The target is DNA-directed RNA polymerase subunit Rpo5 from Nitrosopumilus maritimus.

Target sequence: MATKKNQILVPDHIYVPKHEIISKTEAEEVLKKYNCKPTELPLIFVNDPAILGLGVKPGDMIKITRKSPTAGEGLYYRYVVEV

Starting nanobody, numbered sequentially along the chain: EVQLVESGGRLVRTGGSLRLSCAASGFIFIFHTMGWFRQAPGKEREVVAAIDSGFGDTWHADSVKGRFTISRDNAKNTVYLQMNSLKPEDTAVYYCAATKAPRFTERLAKYWGQGTQVTVSS

Predicted complex (target, then binder):
């Protein structure tokens, strides 16, 4: 299984991606920004270990951020779906 | 209409280098994790390398680490596999694949190319 490498988590917390649920209003702004449907976004399964502690449901949108010493803060979004 | 079109596979000698390309269309490229599988005759298909949609993190199988490098060009909707120090055991059909899932596995790869043959002679 190569899944850990696609979510590479380094012990240094400034490189560890933060996962957080965003509001419906913010999610609508994201969809408008990318001019896309929710299911066109990158996906994350509701049972993914990275979000288990967040109380997510299918249809939620997750903001994922990682701080880099050189590039500043990077972010992207995933849409929660049922497995 | 989703298409993944591989190119660049050919016959090369041991120790040689080769670059594979995969041109993608019909989906939002920047939202997909892209990667390469290979299948040698009589063997199971295996993951070779992947490059994530989010931060562009890469993964390479242990058998190719240090010799192969995956990259992507989001402006050209293209993913590459640079293969150096080729060995006869690298002989296989190489497949480009894409997924929106956070993990790159054969089960989760939704879109597949037709494959390009790489043959490494001794």
């Amino acid at each position: 299984m190569a899944t850990k490498k696609n979510q590479i988590l380094v012990p240094d917390h400034i490189y560890v991606p933060k996962h957080e649920i965003i509001s419906k209003t913010e999610a609508e702004e994201v969809l408008k920004k990318y001019n896309c449907k929710p299911t066109e976004l990158p996906l994350i399964f509701v049972n993914d270990p990275a979000i288990l502690g967040l109380g997510v449901k299918p249809g939620d949108m997750i903001k994922i951020t990682r701080k880099s010493p050189t590039a500043g803060e990077g972010l992207y979004y995933r849409y929660v779906v049922e497995v | 209409e989703v298409q993944l079109v591989e190119s660049g596979g050919r016959l090369v000698r041991t120790g040689g280098s080769l670059r594979l390309s995969c041109a993608a269309s019909g989906f939002i490229f920047i939202f997909h994790t892209m990667g390469w599988f290979r299948q040698a005759p009589g063997k199971e298909r295996e993951v070779v390398a992947a490059i994530d949609s989010g931060f562009g993190d890469t993964w390479h199988a242990d058998s190719v680490k240090g010799r192969f490098t995956i990259s992507r060009d989001n402006a050209k909707n293209t993913v590459y596999l640079q293969m150096n120090s080729l060995k006869p055991e690298d002989t296989a059909v190489y497949y480009c694949a894409a997924t929106k899932a956070p993990r790159f596995t054969e089960r989760l790869a939704k879109y597949w190319g037709q494959g390009t043959q790489v043959t490494v002679s001794s």

Every structure and binding change here is computed rather than measured, and reflects how a structure prediction model judges each variant's interface.

What does S53P do in the binder's CDR2, where Ser53 only grazes the target's Pro42 and Arg78?

Result: Predicted binding is about the same, and the starting design remains the current lead. The binder shifts, Pro53 brushes Arg78, and binder Asp52 loses its salt bridge to that arginine, which suggests the bridge is dispensable.

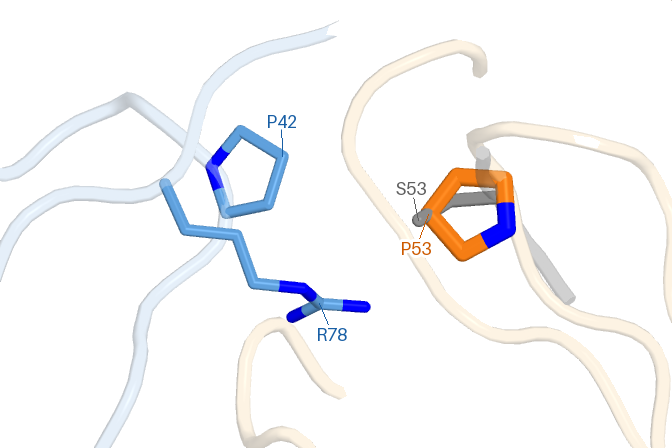
S53P beside target Pro42 and Arg78, with the old side chain gray, the new one orange and target residues blue. These views use one predicted model apiece and draw its polar contacts as dashes; the text goes by what most predictions agree on, which may be fewer bonds.

In CDR3, binder Arg103 forms a salt bridge with target Asp48. What happens with R103T?

Result: The prediction hardly moves. In a shifted pose, Thr103 meets target Ile8, while binder Val47 reaches target Gln7 and Leu9. These contacts may offset the lost charge pair.

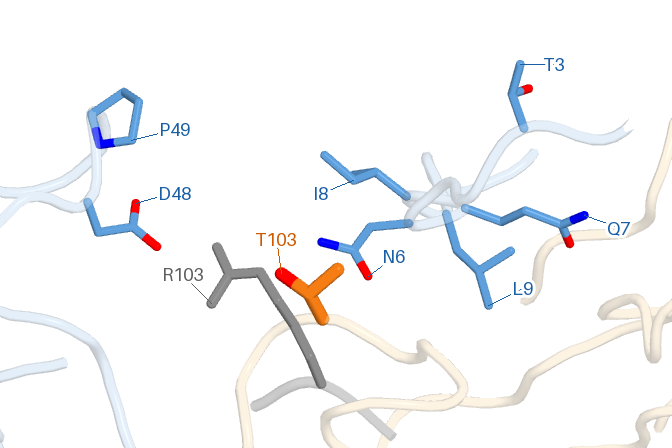
R103T with target Gln7, Ile8, Leu9 and Asp48.

How does the pair G54F and A101F fare? Binder Gly54 scarcely reaches target Tyr76, and binder Ala101 rests against target Phe45.

Result: Predicted binding is stronger, and this design becomes the current lead. The pose adjusts, with Phe54 against target Pro42 and Tyr76, and Phe101 against target Leu43, Ile44, Phe45 and Val81. The rings probably cover hydrophobic surface that the small residues left open, though neither swap can be credited alone.

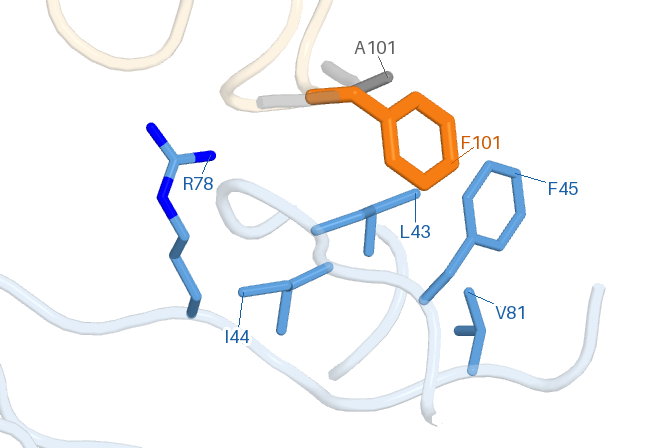
A101F among target Leu43, Ile44, Phe45 and Val81.

Binder Phe31, in CDR1, lies against target Tyr34, Glu40, Leu41 and Pro42. What comes of adding a hydroxyl with F31Y?

Result: The design comes out far behind in the prediction, with no reliable placement on the target. The site may lack room or a partner for the hydroxyl, but there are no trustworthy contacts to confirm this.

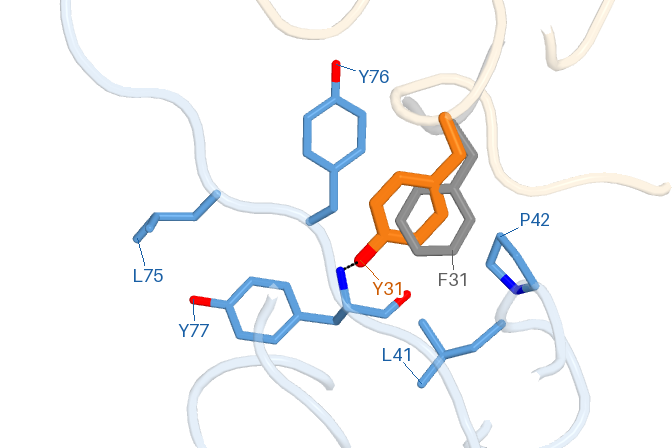
F31Y near target Leu41, Pro42 and Tyr76, with the old binder laid onto the new pose.

Suppose F31L, at that same site, comes with P102E in CDR3, where binder Pro102 touches target Ile44 and Arg78. What then?

Result: Predicted binding is much weaker. Leu31 lacks the contact with target Glu40. Glu102 gains a salt bridge to Arg78 and a hydrogen bond to target His19, but sits near the negative target Asp48. Repulsion, lost proline rigidity and the missing ring could each contribute.

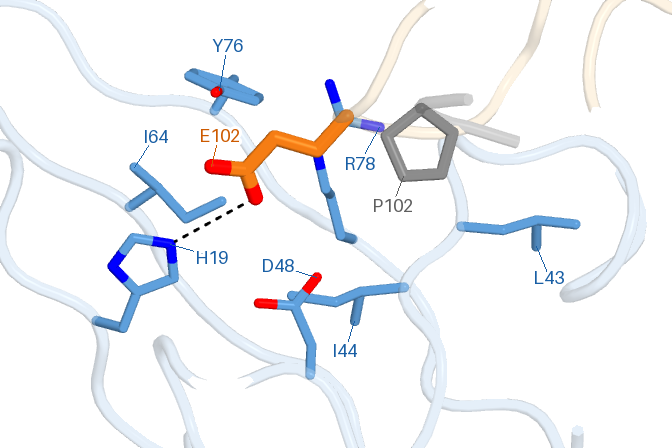
P102E with target His19, Ile44, Asp48 and Arg78.

Binder Leu108 in CDR3 leans on target Phe45. How does L108Y compare?

Result: It draws level with the current lead in the prediction. Tyr108 touches the same Phe45, so the ring seems to add little, even with new polar contacts elsewhere.

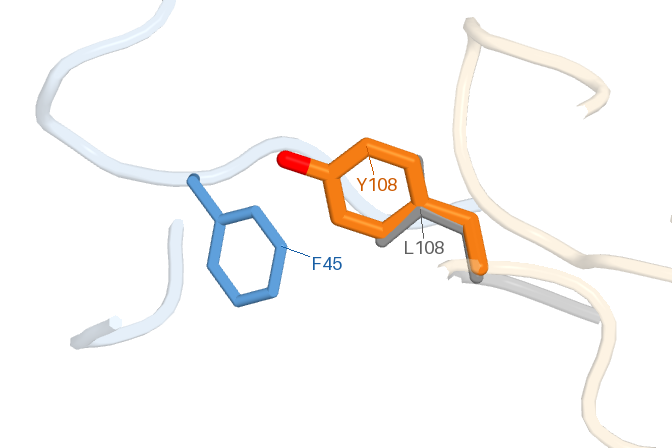
L108Y beside target Phe45, with the old binder laid onto the new pose.

What about K100W in CDR3? Binder Lys100 hydrogen-bonds to the backbone of target Thr39 and lies against target Leu43, while its own backbone bonds to Leu43 and target Arg78.

Result: Predicted binding is far weaker, and the model finds no convincing pose. A bulky indole probably cannot fit where the flexible lysine reaches the target's backbone.

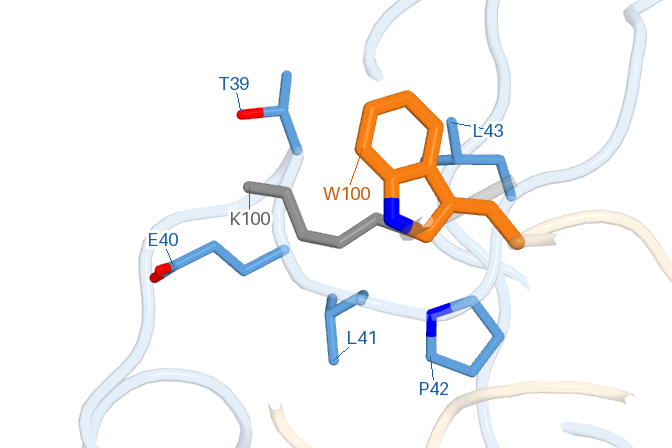
K100W with the target stretch from Thr39 to Leu43.

Binder Phe101 spans target Leu43, Ile44, Phe45 and Val81. What does F101M change?

Result: The prediction is essentially unchanged. Met101 keeps Leu43 and Phe45, and the binder gains contacts with target Gln7 through Leu9. A flexible hydrophobic side chain appears adequate here.

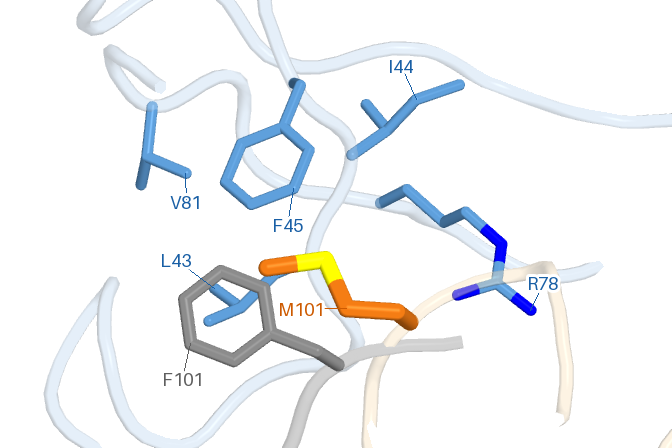
F101M among target Leu43, Ile44, Phe45 and Val81.

And if F101L, on that same patch, is joined by R103Y, replacing the binder's salt bridge to target Asp48?

Result: The design ties with the current lead in the prediction. In a shifted pose, Leu101 holds target Leu43 and Phe45, while Tyr103 hydrogen-bonds to Asp48 and the Phe45 backbone and touches target Met1 and Ala2. Gains and losses may cancel.

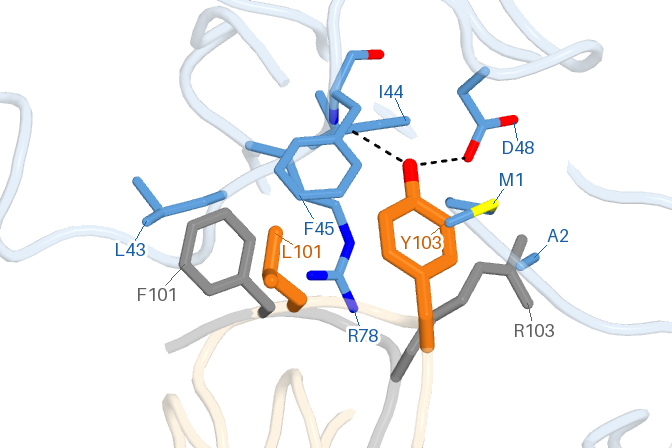
F101L and R103Y with target Met1, Leu43, Phe45 and Asp48.

Binder Phe54 sits against target Pro42 and Tyr76. Where does F54L land?

Result: Predicted binding stays about level. Leu54 touches target Leu75 and Tyr76, and binder Ile30, Phe31 and Ser53 gain hydrogen bonds to Tyr76, perhaps making up for the ring.

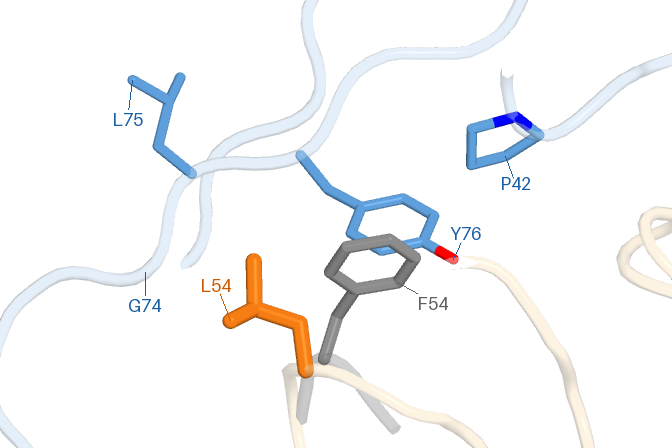
F54L with target Pro42, Leu75 and Tyr76.

What does F31L do alone, given the binder ring's contacts with target Tyr34, Glu40, Leu41 and Pro42?

Result: It comes out behind in the prediction. Leu31 retains only Tyr34 and Pro42, so it probably fills the site less well. The earlier pairing with P102E fell further, suggesting that the glutamate carried its own cost.

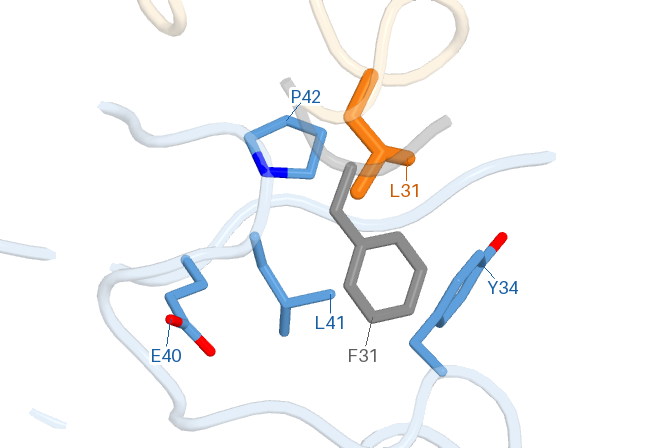
F31L with target Tyr34, Glu40, Leu41 and Pro42.

Binder Lys100 bonds to target Thr39, Leu43 and Arg78. What follows from the swap K100Q?

Result: The design comes out ahead in the prediction and becomes the current lead. Gln100 keeps those contacts and adds hydrogen bonds to the backbone of target Glu40 and Leu41. A slender amide that both donates and accepts hydrogen bonds seems to suit this backbone better than lysine or tryptophan.

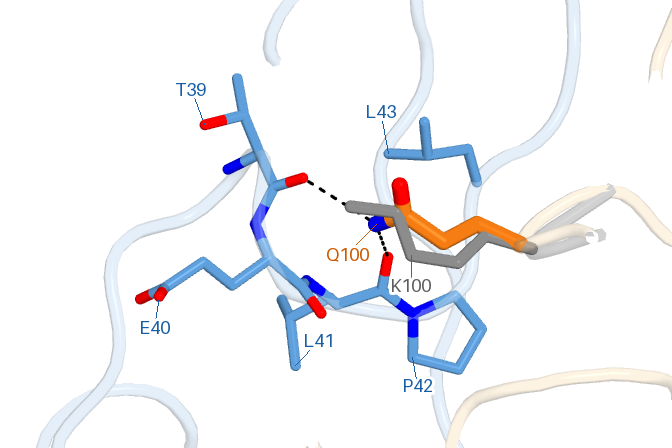
K100Q with target Thr39, Glu40, Leu41 and Leu43.

In CDR2, binder Phe55 touches target Pro17, Ile64, Arg66, Gly74 and Tyr76, and its backbone bonds to Arg66. How does F55I fare?

Result: There is little change in predicted binding. Ile55 keeps only Arg66 and Tyr76, while binder Asp52 regains its bridge to target Arg78. The ring may matter less than its many neighbors suggest.

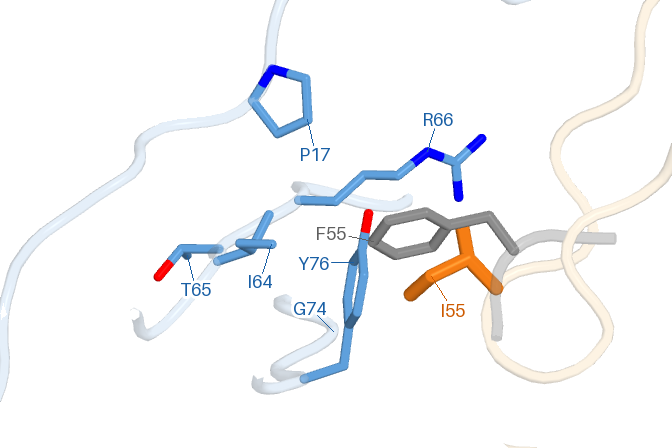
F55I with target Pro17, Ile64, Arg66 and Tyr76.

Binder Asp57, also in CDR2, forms a salt bridge with target Arg66. What if D57N removes its charge?

Result: Predicted binding holds about steady. The pose moves and Asn57 has no lasting target contact, so this bridge appears to contribute little.

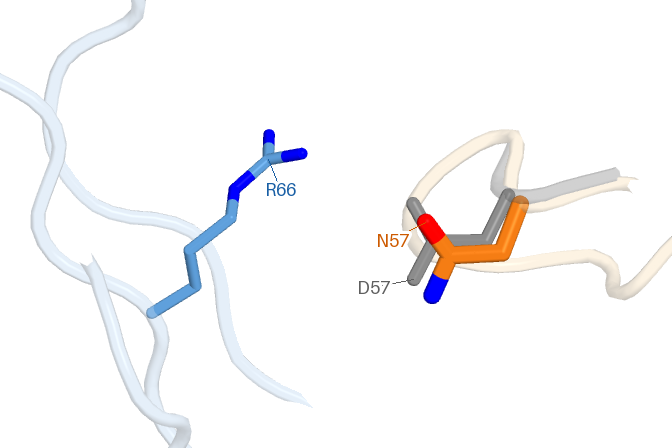
D57N beside target Arg66.

How does S53P behave in the current lead, where binder Ser53 has no consistent contact with the target?

Result: The two designs are about even in the prediction. Contacts rearrange nearby, but Pro53 also stays clear of the target, which probably explains the indifference.

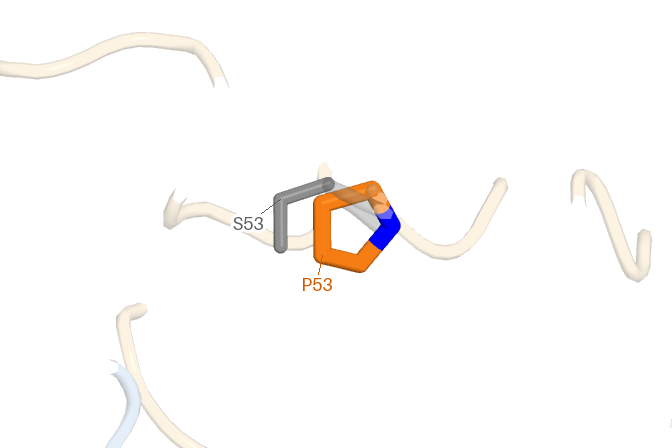
S53P, with no target residue close enough to draw.

Binder Pro102 rests on target Ile44 and Arg78. What does P102Y bring?

Result: Predicted binding is weaker. Tyr102 keeps Arg78, reaches target Val10 and hydrogen-bonds to target Asp48, but leaves Ile44. The pose shifts, and binder Phe54 and Phe55 lose some packing. Compact, rigid proline may position the loop better than tyrosine or glutamate.

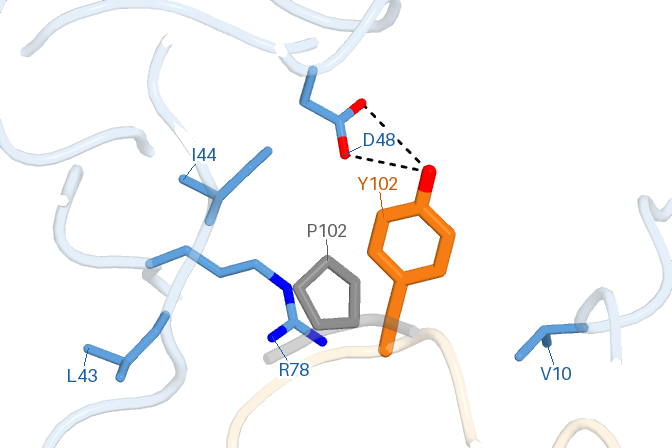
P102Y with target Val10, Ile44, Asp48 and Arg78.

What happens when I28T accompanies F31L in CDR1? Binder Ile28 just brushes target Cys36, and binder Phe31 contacts target Tyr34, Glu40, Leu41 and Pro42.

Result: The design falls far behind in the prediction. Thr28 makes no stable contact, Leu31 loses Glu40, and the shifted pose costs some CDR2 packing. F31L probably contributes, having been unfavorable alone in an earlier lead, but the share of I28T is unclear.

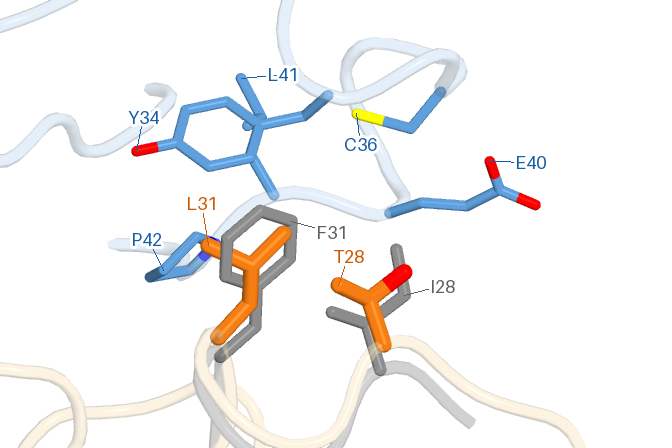
I28T and F31L with target Tyr34, Cys36, Glu40 and Pro42.

What does F55Q do, putting an amide where the binder's ring meets target Pro17, Ile64, Arg66, Gly74 and Tyr76?

Result: Predicted binding is slightly stronger, making this design the current lead. Gln55 hydrogen-bonds to both the side chain and backbone of Arg66. Binder Phe54 leaves target Pro42 and gains target Ile64 and Thr65. The small gain may come from a division of labor, with Phe54 covering hydrophobic surface and Gln55 supplying polar contacts.

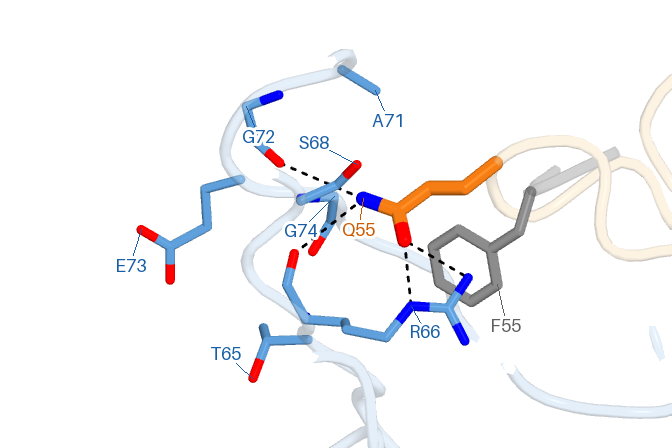
F55Q with target Thr65, Arg66 and Gly74.

The best design overall carries G54F, F55Q, K100Q and A101F, and its predicted binding is far stronger than that of the start, with a confidently modelled interface.

Final sequence: EVQLVESGGRLVRTGGSLRLSCAASGFIFIFHTMGWFRQAPGKEREVVAAIDSFQGDTWHADSVKGRFTISRDNAKNTVYLQMNSLKPEDTAVYYCAATQFPRFTERLAKYWGQGTQVTVSS

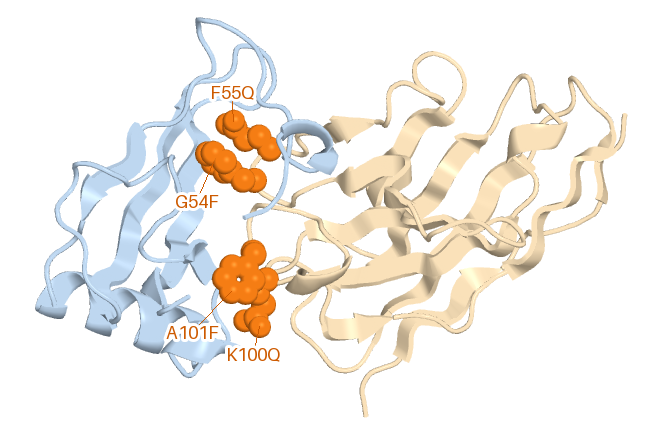
The final complex, with the target pale blue, the binder pale orange and side chains that differ from the start as orange spheres.

So what does this target want from a binder? The predictions favor phenylalanine at binder position 31, against target Tyr34, Leu41 and Pro42; glutamine at 100, bonding to the target backbone from Thr39 to Leu43; and proline at 102, on target Ile44 and Arg78. They also favor sizeable hydrophobic side chains at binder positions 54 and 101, introduced together, which cover the target patches around Tyr76 and Phe45. Phenylalanine serves at both, though leucine at 54 or methionine at 101 does about as well. Glutamine at 55, facing target Arg66, has a slight edge.

Binder positions 53, 57, 103 and 108 tolerate the swaps tried, even those that remove salt bridges. What the predictions disfavor is tyrosine or leucine at 31, tryptophan at 100, and tyrosine, or probably glutamate, at 102.